Scientist: The target is TPD1 protein homolog 1-like, from Pentapetalae: MNRIGGECSKDDVAIYQGPTEPLPDGVPTYTVQILNVCASDCSISDIHVSCGWFSSARLVNPSVFRRIYYDDCLVNDGNALGPGDGISFQYANSFPYPLSVSAVSC

The starting nanobody, numbered sequentially along its chain, is: QVQLQESGGGLVQAGGSLRLSCAASGNLSANGVMGWYRQAPGKERELVASILFFGYANYADSVKGRFTISRDNAKNTVYLQMNSLKPEDTAVYYCAARNFVSSSFSPRKESSYDYWGQGTQVTVSS

Backbone model:
């Protein structure tokens, strides 16, 4: 099924997460990459992620990723990601948060 | 400090294959972007492929289905398997890398990459 130009869905945003080197005090860290994987040159903005009570023992740049309320985190301050573009950040917590895309705008 | 060393270039007949390697000295962050660019005489340097730590890859349209990028994180090495080579693939191939930064990124832009190798020549004869 061919996509119409400018149309996208939350399936066009991929989230990768894995553990990275702990902080010097031993607190685990996790790296997150969130990508626009759209094959058809779509630009995706207002990306929201289901993130529970996301918090980090180490500040995550709020323009990159922040919780705006329970289970609702904002990616890239709502700004568009072009095809193949993304954001990266690390957070520090004793467990990894389950993260899933909840909303996008095209 | 990261230094990049390419290898695997050379002369090959059209339809043949080559495998490029790029070894990074020093520690790339687990989240770094690595990739391959190429420049033919008289042309601008262009993205060939890029790969993220978690394995997500981007390809130029001209190489999709023929080239495969991969990485070995234990060796800090990225590979470009080039199959079904065409004379149009003749170029100097450069390895590029970006260390991790908490930010947005655009792997298709040269300005996203902090480190560059010296390049390796690939020549495809007809």
């Amino acid at each position: 099924m061919n996509r119409i130009g400018g149309e996208c869905s939350k399936d066009d945003v991929a989230i990768y997460q894995g553990p990275t080197e702990p902080l010097p005090d031993g607190v685990p860290t996790y790296t997150v990459q969130i990508l626009n994987v759209c094959a058809s040159d779509c630009s995706i903005s207002d990306i929201h992620v289901s993130c529970g009570w996301f918090s980090s023992a180490r500040l995550v740049n709020p323009s990159v990723f922040r919780r705006i309320y329970y289970d609702d985190c904002l990616v890239n301050d709502g700004n568009a990601l072009g095809p193949g573009d993304g954001i990266s950040f690390q957070y520090a917590n004793s467990f990894p948060y389950p993260l899933s895309v909840s909303a996008v705008s095209c | 400090q990261v230094q990049l060393q390419e290898s695997g270039g050379g002369l090959v007949q059209a339809g043949g294959s080559l495998r490029l390697s790029c070894a990074a000295s020093g520690n790339l962050s687990a989240n770094g972007v690595m990739g391959w660019y190429r420049q033919a005489p008289g042309k601008e340097r262009e993205l060939v492929a890029s790969i993220l730590f978690f394995g997500y890859a981007n390809y130029a349209d001209s190489v999709k289905g023929r080239f495969t990028i991969s990485r070995d994180n234990a060796k800090n090495t990225v590979y470009l398997q080039m199959n079904s080579l065409k004379p149009e693939d003749t170029a100097v191939y450069y390895c590029a890398a970006r260390n991790f930064v908490s930010s947005s990124f655009s792997p298709r832009k040269e300005s996203s990459y902090d480190y560059w190798g010296q390049g390796t020549q690939v020549t495809v004869s007809s």

Colleague: Every structure, and every gain, loss or neutral effect, is a computational estimate rather than a measurement.

Scientist: How does F53W/S102G alter recognition of the target?

Colleague: Predicted recognition is essentially unchanged, so the starting sequence remains the working design. In CDR2, Trp53 only grazes target Gln33, as phenylalanine did. In CDR3, Gly102 gives up serine's packing on target Phe89 but forms backbone hydrogen bonds with target Asn61 and Ser88, possibly an even trade.

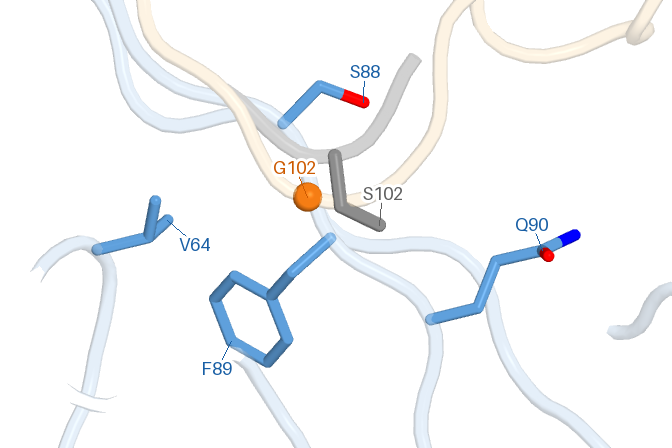
S102G near target Val64, Ser88, Phe89 and Gln90, with the old side chain gray, the new one orange and target residues blue. Each close-up shows one of several predicted models, with close polar atoms joined by dashes; the text follows the consensus of the predictions, so the two can differ.

Scientist: True or false: F54L/P107M changes binding very little.

Colleague: False; predicted binding improves, and this candidate becomes the working design. In CDR2, Leu54 keeps phenylalanine's packing on target Tyr16, Gln17, Thr31 and Gln33, drops Gly18, and adds a backbone hydrogen bond to Gln33. In CDR3, Met107 has the amide hydrogen that proline lacks and forms a backbone hydrogen bond with target Gly84. Either bond could outweigh binder Phe105 losing contact with target Leu35.

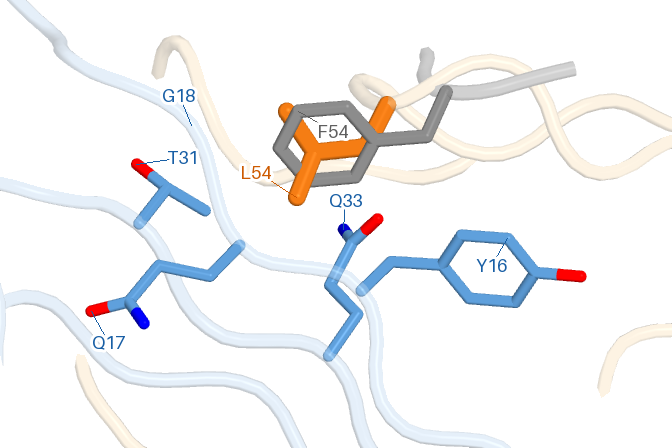
F54L beside target Tyr16, Gln17, Gly18, Thr31 and Gln33.

Scientist: Is N31S/G32N, in CDR1, enhancing, neutral or detrimental for affinity?

Colleague: Enhancing, by prediction, and both substitutions are carried forward. Binder Asn31 lay against target Thr31 and made a backbone hydrogen bond to Gln33; Ser31 instead hydrogen-bonds to target Ser88. Binder Asn32, like glycine, just brushes target Gln33. Binder Ala30 now packs on target Thr20 and makes a backbone hydrogen bond to Thr31, suggesting a better-seated loop.

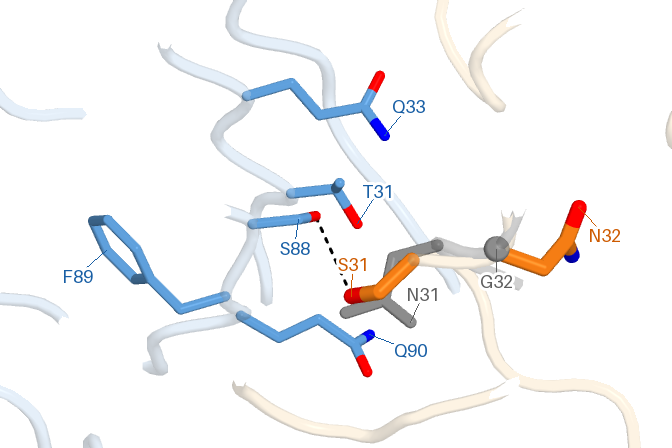
N31S/G32N with target Thr31, Gln33, Ser88, Phe89 and Gln90.

Scientist: Would you estimate that S106V/R108N, in CDR3, improves, impairs or maintains binding?

Colleague: It likely impairs binding severely, so the working design stands. Val106 touches target Asp85 but cannot replace serine's hydrogen bond to it, and a nonpolar group is a poor partner for a carboxylate. Asn108 loses arginine's packing on target Pro83 and scarcely reaches Gly84, which binder Met107 also stops packing against.

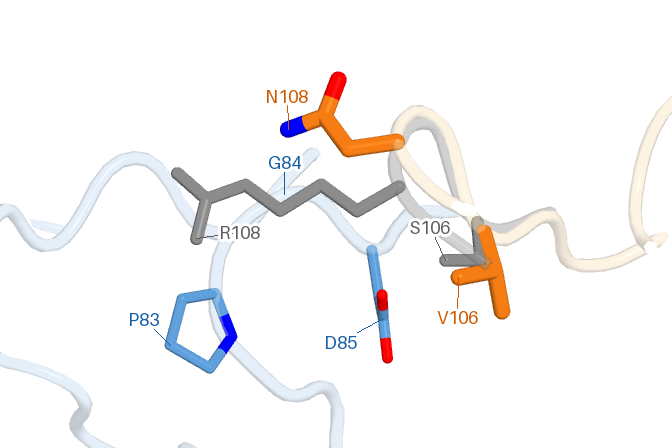
S106V/R108N beside target Pro83, Gly84 and Asp85.

Scientist: Is complex formation favoured or disfavoured by S104N/R108P?

Colleague: Strongly disfavoured in the prediction, and the candidate is dropped. Binder Ser104 only skimmed target Asn76, Gly86 and Ile87, whereas Asn104 hydrogen-bonds to Asn76, and binder Phe105 regains target Leu35. But Pro108 has no stable contact where arginine rested on target Pro83. That loss, or proline's constraint on the CDR3 backbone, may outweigh the gains.

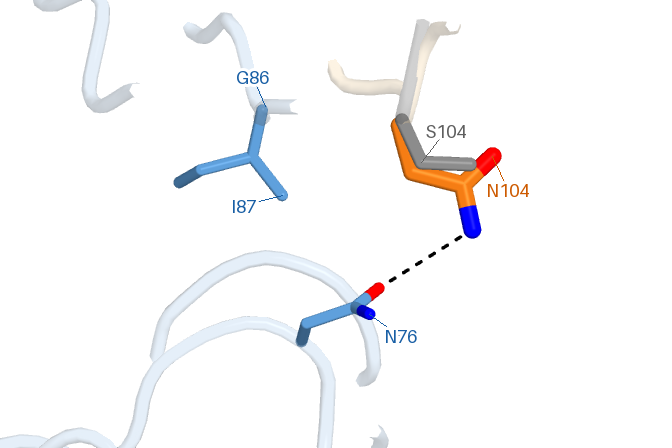
S104N beside target Asn76, Gly86 and Ile87.

Scientist: What does S103T/F105L do to recognition?

Colleague: Predicted recognition worsens sharply, so neither is kept. Binder Thr103 preserves the backbone hydrogen bond with target Ser88. Binder Leu105 keeps phenylalanine's backbone bond with target Gly86 and its packing on Gly86 through Ser88, and adds Leu35. Nearby, binder Ser102 and Met107 lose their packing on target Phe89 and Gly84, though binder Arg108 picks up Gly84. These shifts hardly explain so large a drop.

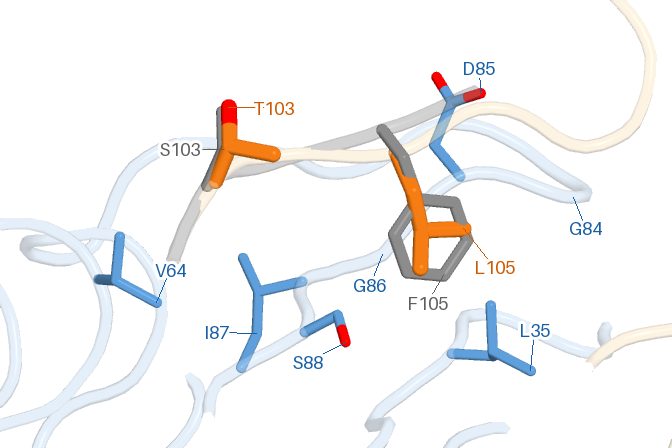
S103T/F105L with target Leu35, Val64 and Gly84 through Ser88.

Scientist: True or false: R98Q/S104T makes little difference to binding.

Colleague: False; binding is predicted to improve, making this the working design. Binder position 98 has no lasting target contact as either arginine or glutamine, and Thr104 skims target Asn76, Gly86 and Ile87 just as serine did. Binder Phe105 regains target Leu35. The benefit may be indirect, through the shape of CDR3, and cannot be assigned to either substitution.

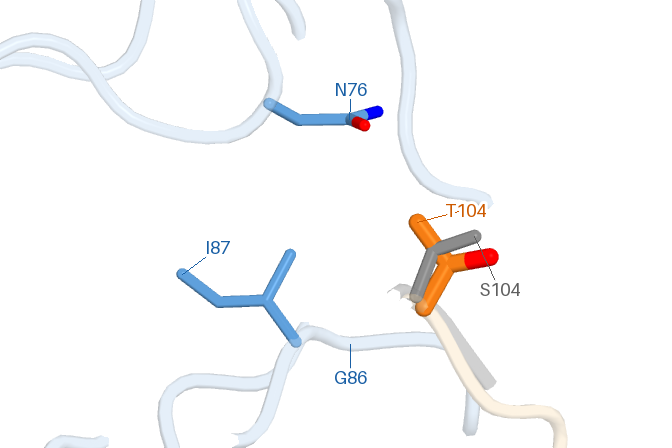
S104T beside target Asn76, Gly86 and Ile87.

Scientist: How would you classify the effect of L54I/S102K on affinity?

Colleague: Highly detrimental, as computed, and it is set aside. Of leucine's partners, binder Ile54 keeps only target Tyr16, and the backbone bond to Gln33 goes; branching near the backbone may fit poorly here. Binder Lys102 loses serine's contact with target Phe89 and finds no replacement. Binder Asn32 gains a hydrogen bond to target Ser88, but binder Phe100 loses its packing there and binder Ala30 lets go of the target.

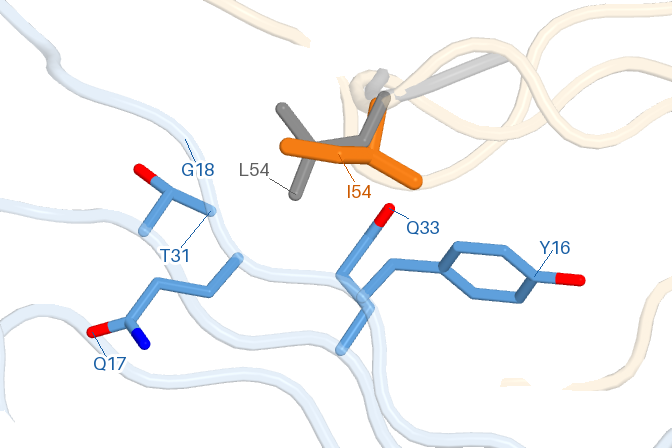
L54I beside target Tyr16, Gln17, Gly18, Thr31 and Gln33.

Scientist: What is your estimate for F100S/V101I, in CDR3?

Colleague: It likely maintains binding, and the working design stays. Binder Ser100 hydrogen-bonds to target Ser88, where phenylalanine packed, and Ile101 loses valine's already faint contacts. Binder Ser31 adds a backbone bond to target Gln33, as binder Ser102 does to target Asn61 and Ser88. Polar contacts seem able to compensate for the ring.

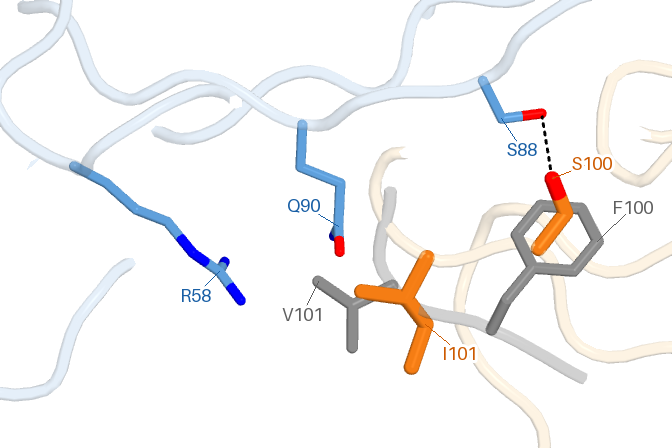
F100S/V101I near target Arg58, Ser88 and Gln90.

Scientist: Does L52Y/L54M, in CDR2, favour or disfavour the complex?

Colleague: It disfavours the modelled complex and is not kept. Binder Tyr52 retains leucine's packing on target Gln33 and Leu35 and adds a hydrogen bond to Gln33. Binder Met54, however, holds only target Tyr16, which binder Tyr56 loses. In CDR1, Ser31 gains target Tyr16 and Gln33 while Ala30 disengages. The reduced contact at 54 echoes isoleucine and is a plausible cause.

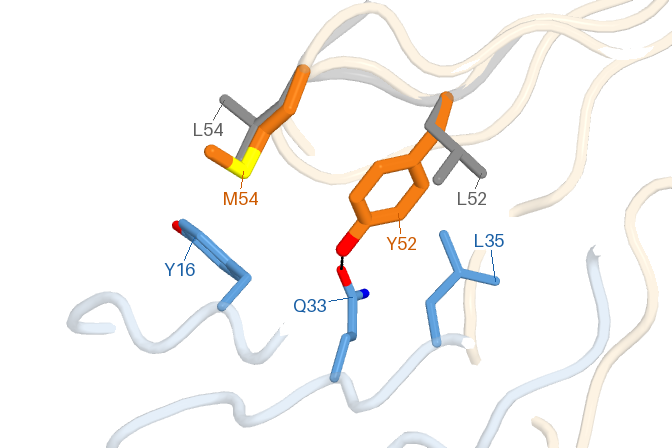
L52Y/L54M near target Tyr16, Gln33 and Leu35, with the old binder laid onto the new pose.

Scientist: How does recognition respond to F53S/Y56S, also in CDR2?

Colleague: It worsens in the prediction, so the working design holds. Binder Ser53 turns a glancing contact with target Gln33 into a hydrogen bond. Binder Ser56 hydrogen-bonds to target Tyr16 but gives up tyrosine's reach to Leu35 and Val37. Binder Leu52 also leaves target Leu35, and binder Ala30 detaches. Binder Met107 picks up target Leu35 and binder Arg108 forms a salt bridge with target Asp41, apparently too little to replace the ring's hydrophobic packing.

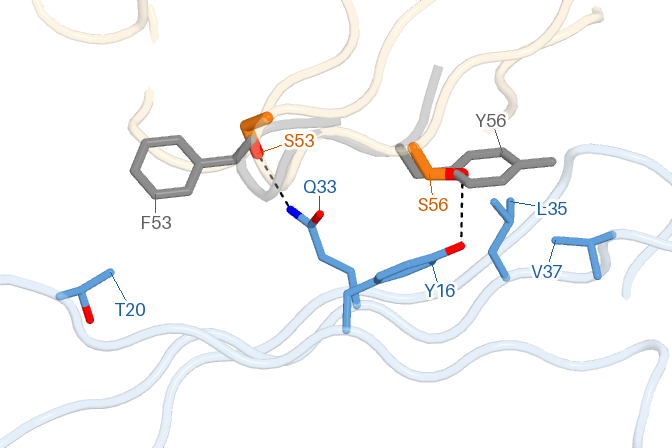
F53S/Y56S with target Tyr16, Thr20, Gln33, Leu35 and Val37.

Scientist: True or false: Y56G/K109L leaves binding much as it is.

Colleague: False; predicted binding deteriorates, and both are discarded. Binder Gly56 has no side chain to cover target Tyr16, Leu35 and Val37, though binder Leu52 and Met107 move onto part of that patch. In CDR3, uncharged Leu109 forfeits lysine's salt bridge with target Asp85. Either loss could account for the decline.

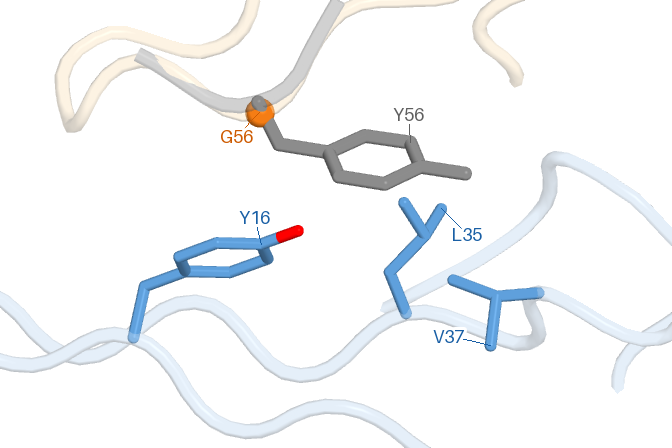
Y56G beside target Tyr16, Leu35 and Val37.

Scientist: Is L54F/F105L enhancing, neutral or detrimental?

Colleague: Very detrimental to predicted affinity, so it goes no further. Binder Phe54 recovers target Gly18 but loses the backbone bond to Gln33. Binder Leu105 stays on target Gly86 through Ser88 but loses Leu35, as does binder Leu52, while binder Met107 gains it. Both candidates with Leu105 fare badly whether or not it reaches target Leu35, hinting that the ring's shape matters, although neither tests it alone.

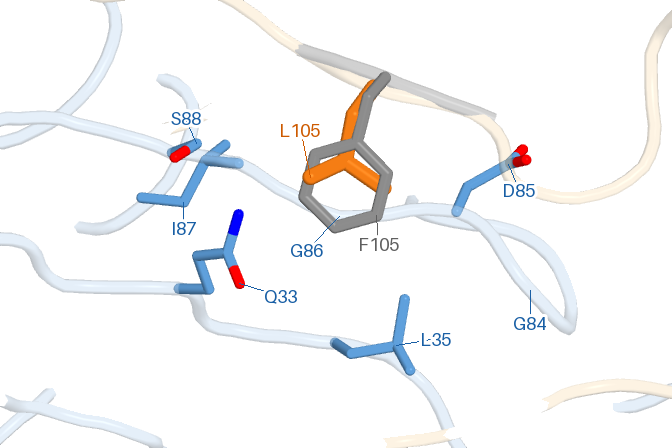
F105L with target Gln33, Leu35 and Gly84 through Ser88.

Scientist: Should Y56W/S102L improve, impair or maintain binding?

Colleague: It likely impairs binding and is not adopted. Binder Trp56 covers target Tyr16, Leu35 and Val37 as tyrosine did, and binder Leu102 adds target Gln90 to serine's Phe89 contact. Binder Ala30 loses its backbone bond to target Thr31. The contacts give no clear explanation, though the extra bulk may fit less well.

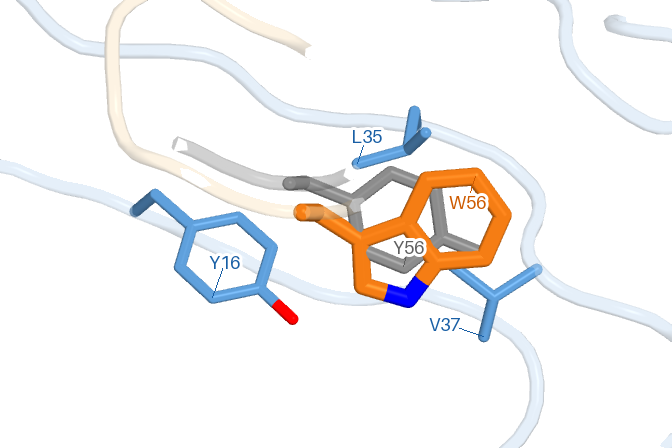
Y56W beside target Tyr16, Leu35 and Val37.

Scientist: Is complex formation favoured or disfavoured by F53T/S106H?

Colleague: Neither; predicted formation is about the same, and the working design remains. Binder Thr53 hydrogen-bonds to target Gln33, which phenylalanine only grazed. Binder His106 preserves serine's hydrogen bond to target Asp85, as valine could not, and also packs against it. Binder Ala30 loses its contacts, so these seem replaceable.

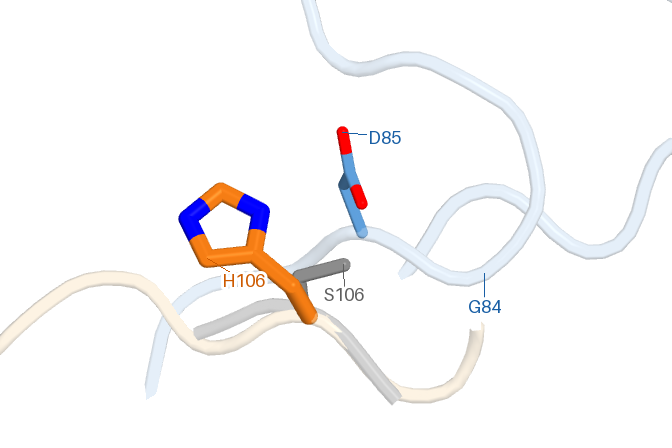
S106H beside target Gly84 and Asp85.

Scientist: How does T104W/F105Y affect recognition?

Colleague: Predicted recognition becomes far worse, and neither is carried forward. Binder Trp104 lies against target Asp85, away from threonine's light contacts. Binder Tyr105 keeps its backbone bond and packing along target Gly86 through Ser88 but loses Leu35, and binder Phe100 leaves target Ser88. The indole's bulk may displace the loop, or tyrosine's hydroxyl may suit this largely nonpolar site poorly.

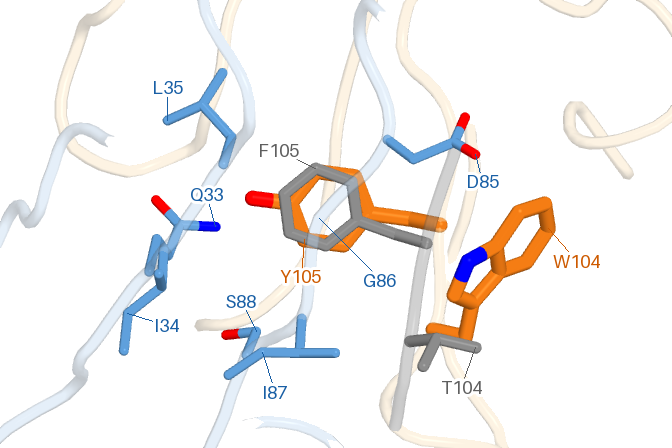
T104W/F105Y with target Gln33 through Leu35 and Asp85 through Ser88.

Scientist: True or false: F100W/S103I changes binding very little.

Colleague: False; computed binding deteriorates, and the working design is retained. Binder Trp100 only brushes target Ser88, where phenylalanine packed. Binder Ile103 keeps serine's backbone bond with target Ser88. Like threonine, it branches near the backbone, which might strain the loop, but the contacts do not show this.

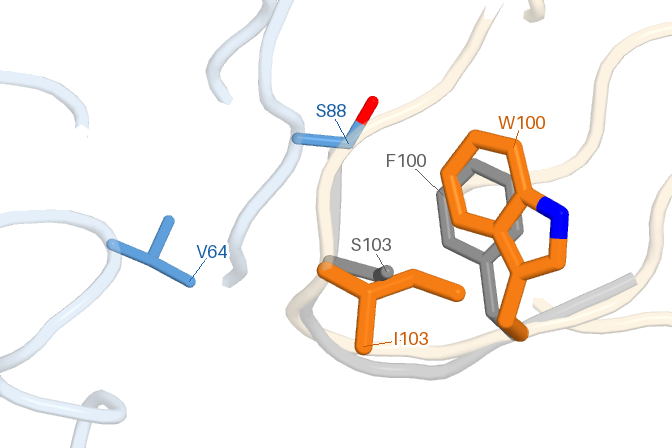
F100W/S103I near target Val64 and Ser88.

Scientist: Which design is best overall?

Colleague: The one carrying N31S/G32N/F54L/R98Q/S104T/P107M. It is predicted to bind far better than the start, with a confidently modelled interface. Its sequence is: QVQLQESGGGLVQAGGSLRLSCAASGNLSASNVMGWYRQAPGKERELVASILFLGYANYADSVKGRFTISRDNAKNTVYLQMNSLKPEDTAVYYCAAQNFVSSTFSMRKESSYDYWGQGTQVTVSS

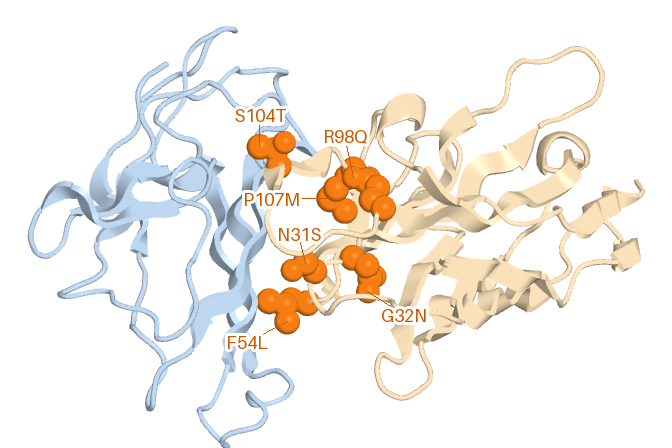
The whole final complex, with the target pale blue, the binder pale orange and side chains that differ from the start as orange spheres.

Scientist: What does this target want from a binder?

Colleague: The predictions favour CDR3 running along a target strand, with binder Ser103, Phe105 and Met107 making backbone hydrogen bonds to target Ser88, Gly86 and Gly84. On the binder, they favour phenylalanine at 105, small residues at 102 through 104, and arginine at 108 against target Pro83. Target Asp85 is best met by a hydrogen-bonding side chain at binder 106 and lysine at 109.

In CDR2, they favour Leu52 and Leu54 against target Gln33, and Tyr56 across target Tyr16, Leu35 and Val37. In CDR1, Ser31 supplies a hydrogen bond to target Ser88. Binder position 53 appears tolerant, and 100 accepts phenylalanine or serine.

They argue against shrinking binder Tyr56, replacing Leu54, Phe105 or Arg108, adding bulk at 102 through 104, or offering nonpolar side chains to target Asp85. Since every substitution comes paired with another, these preferences for individual positions remain inferences.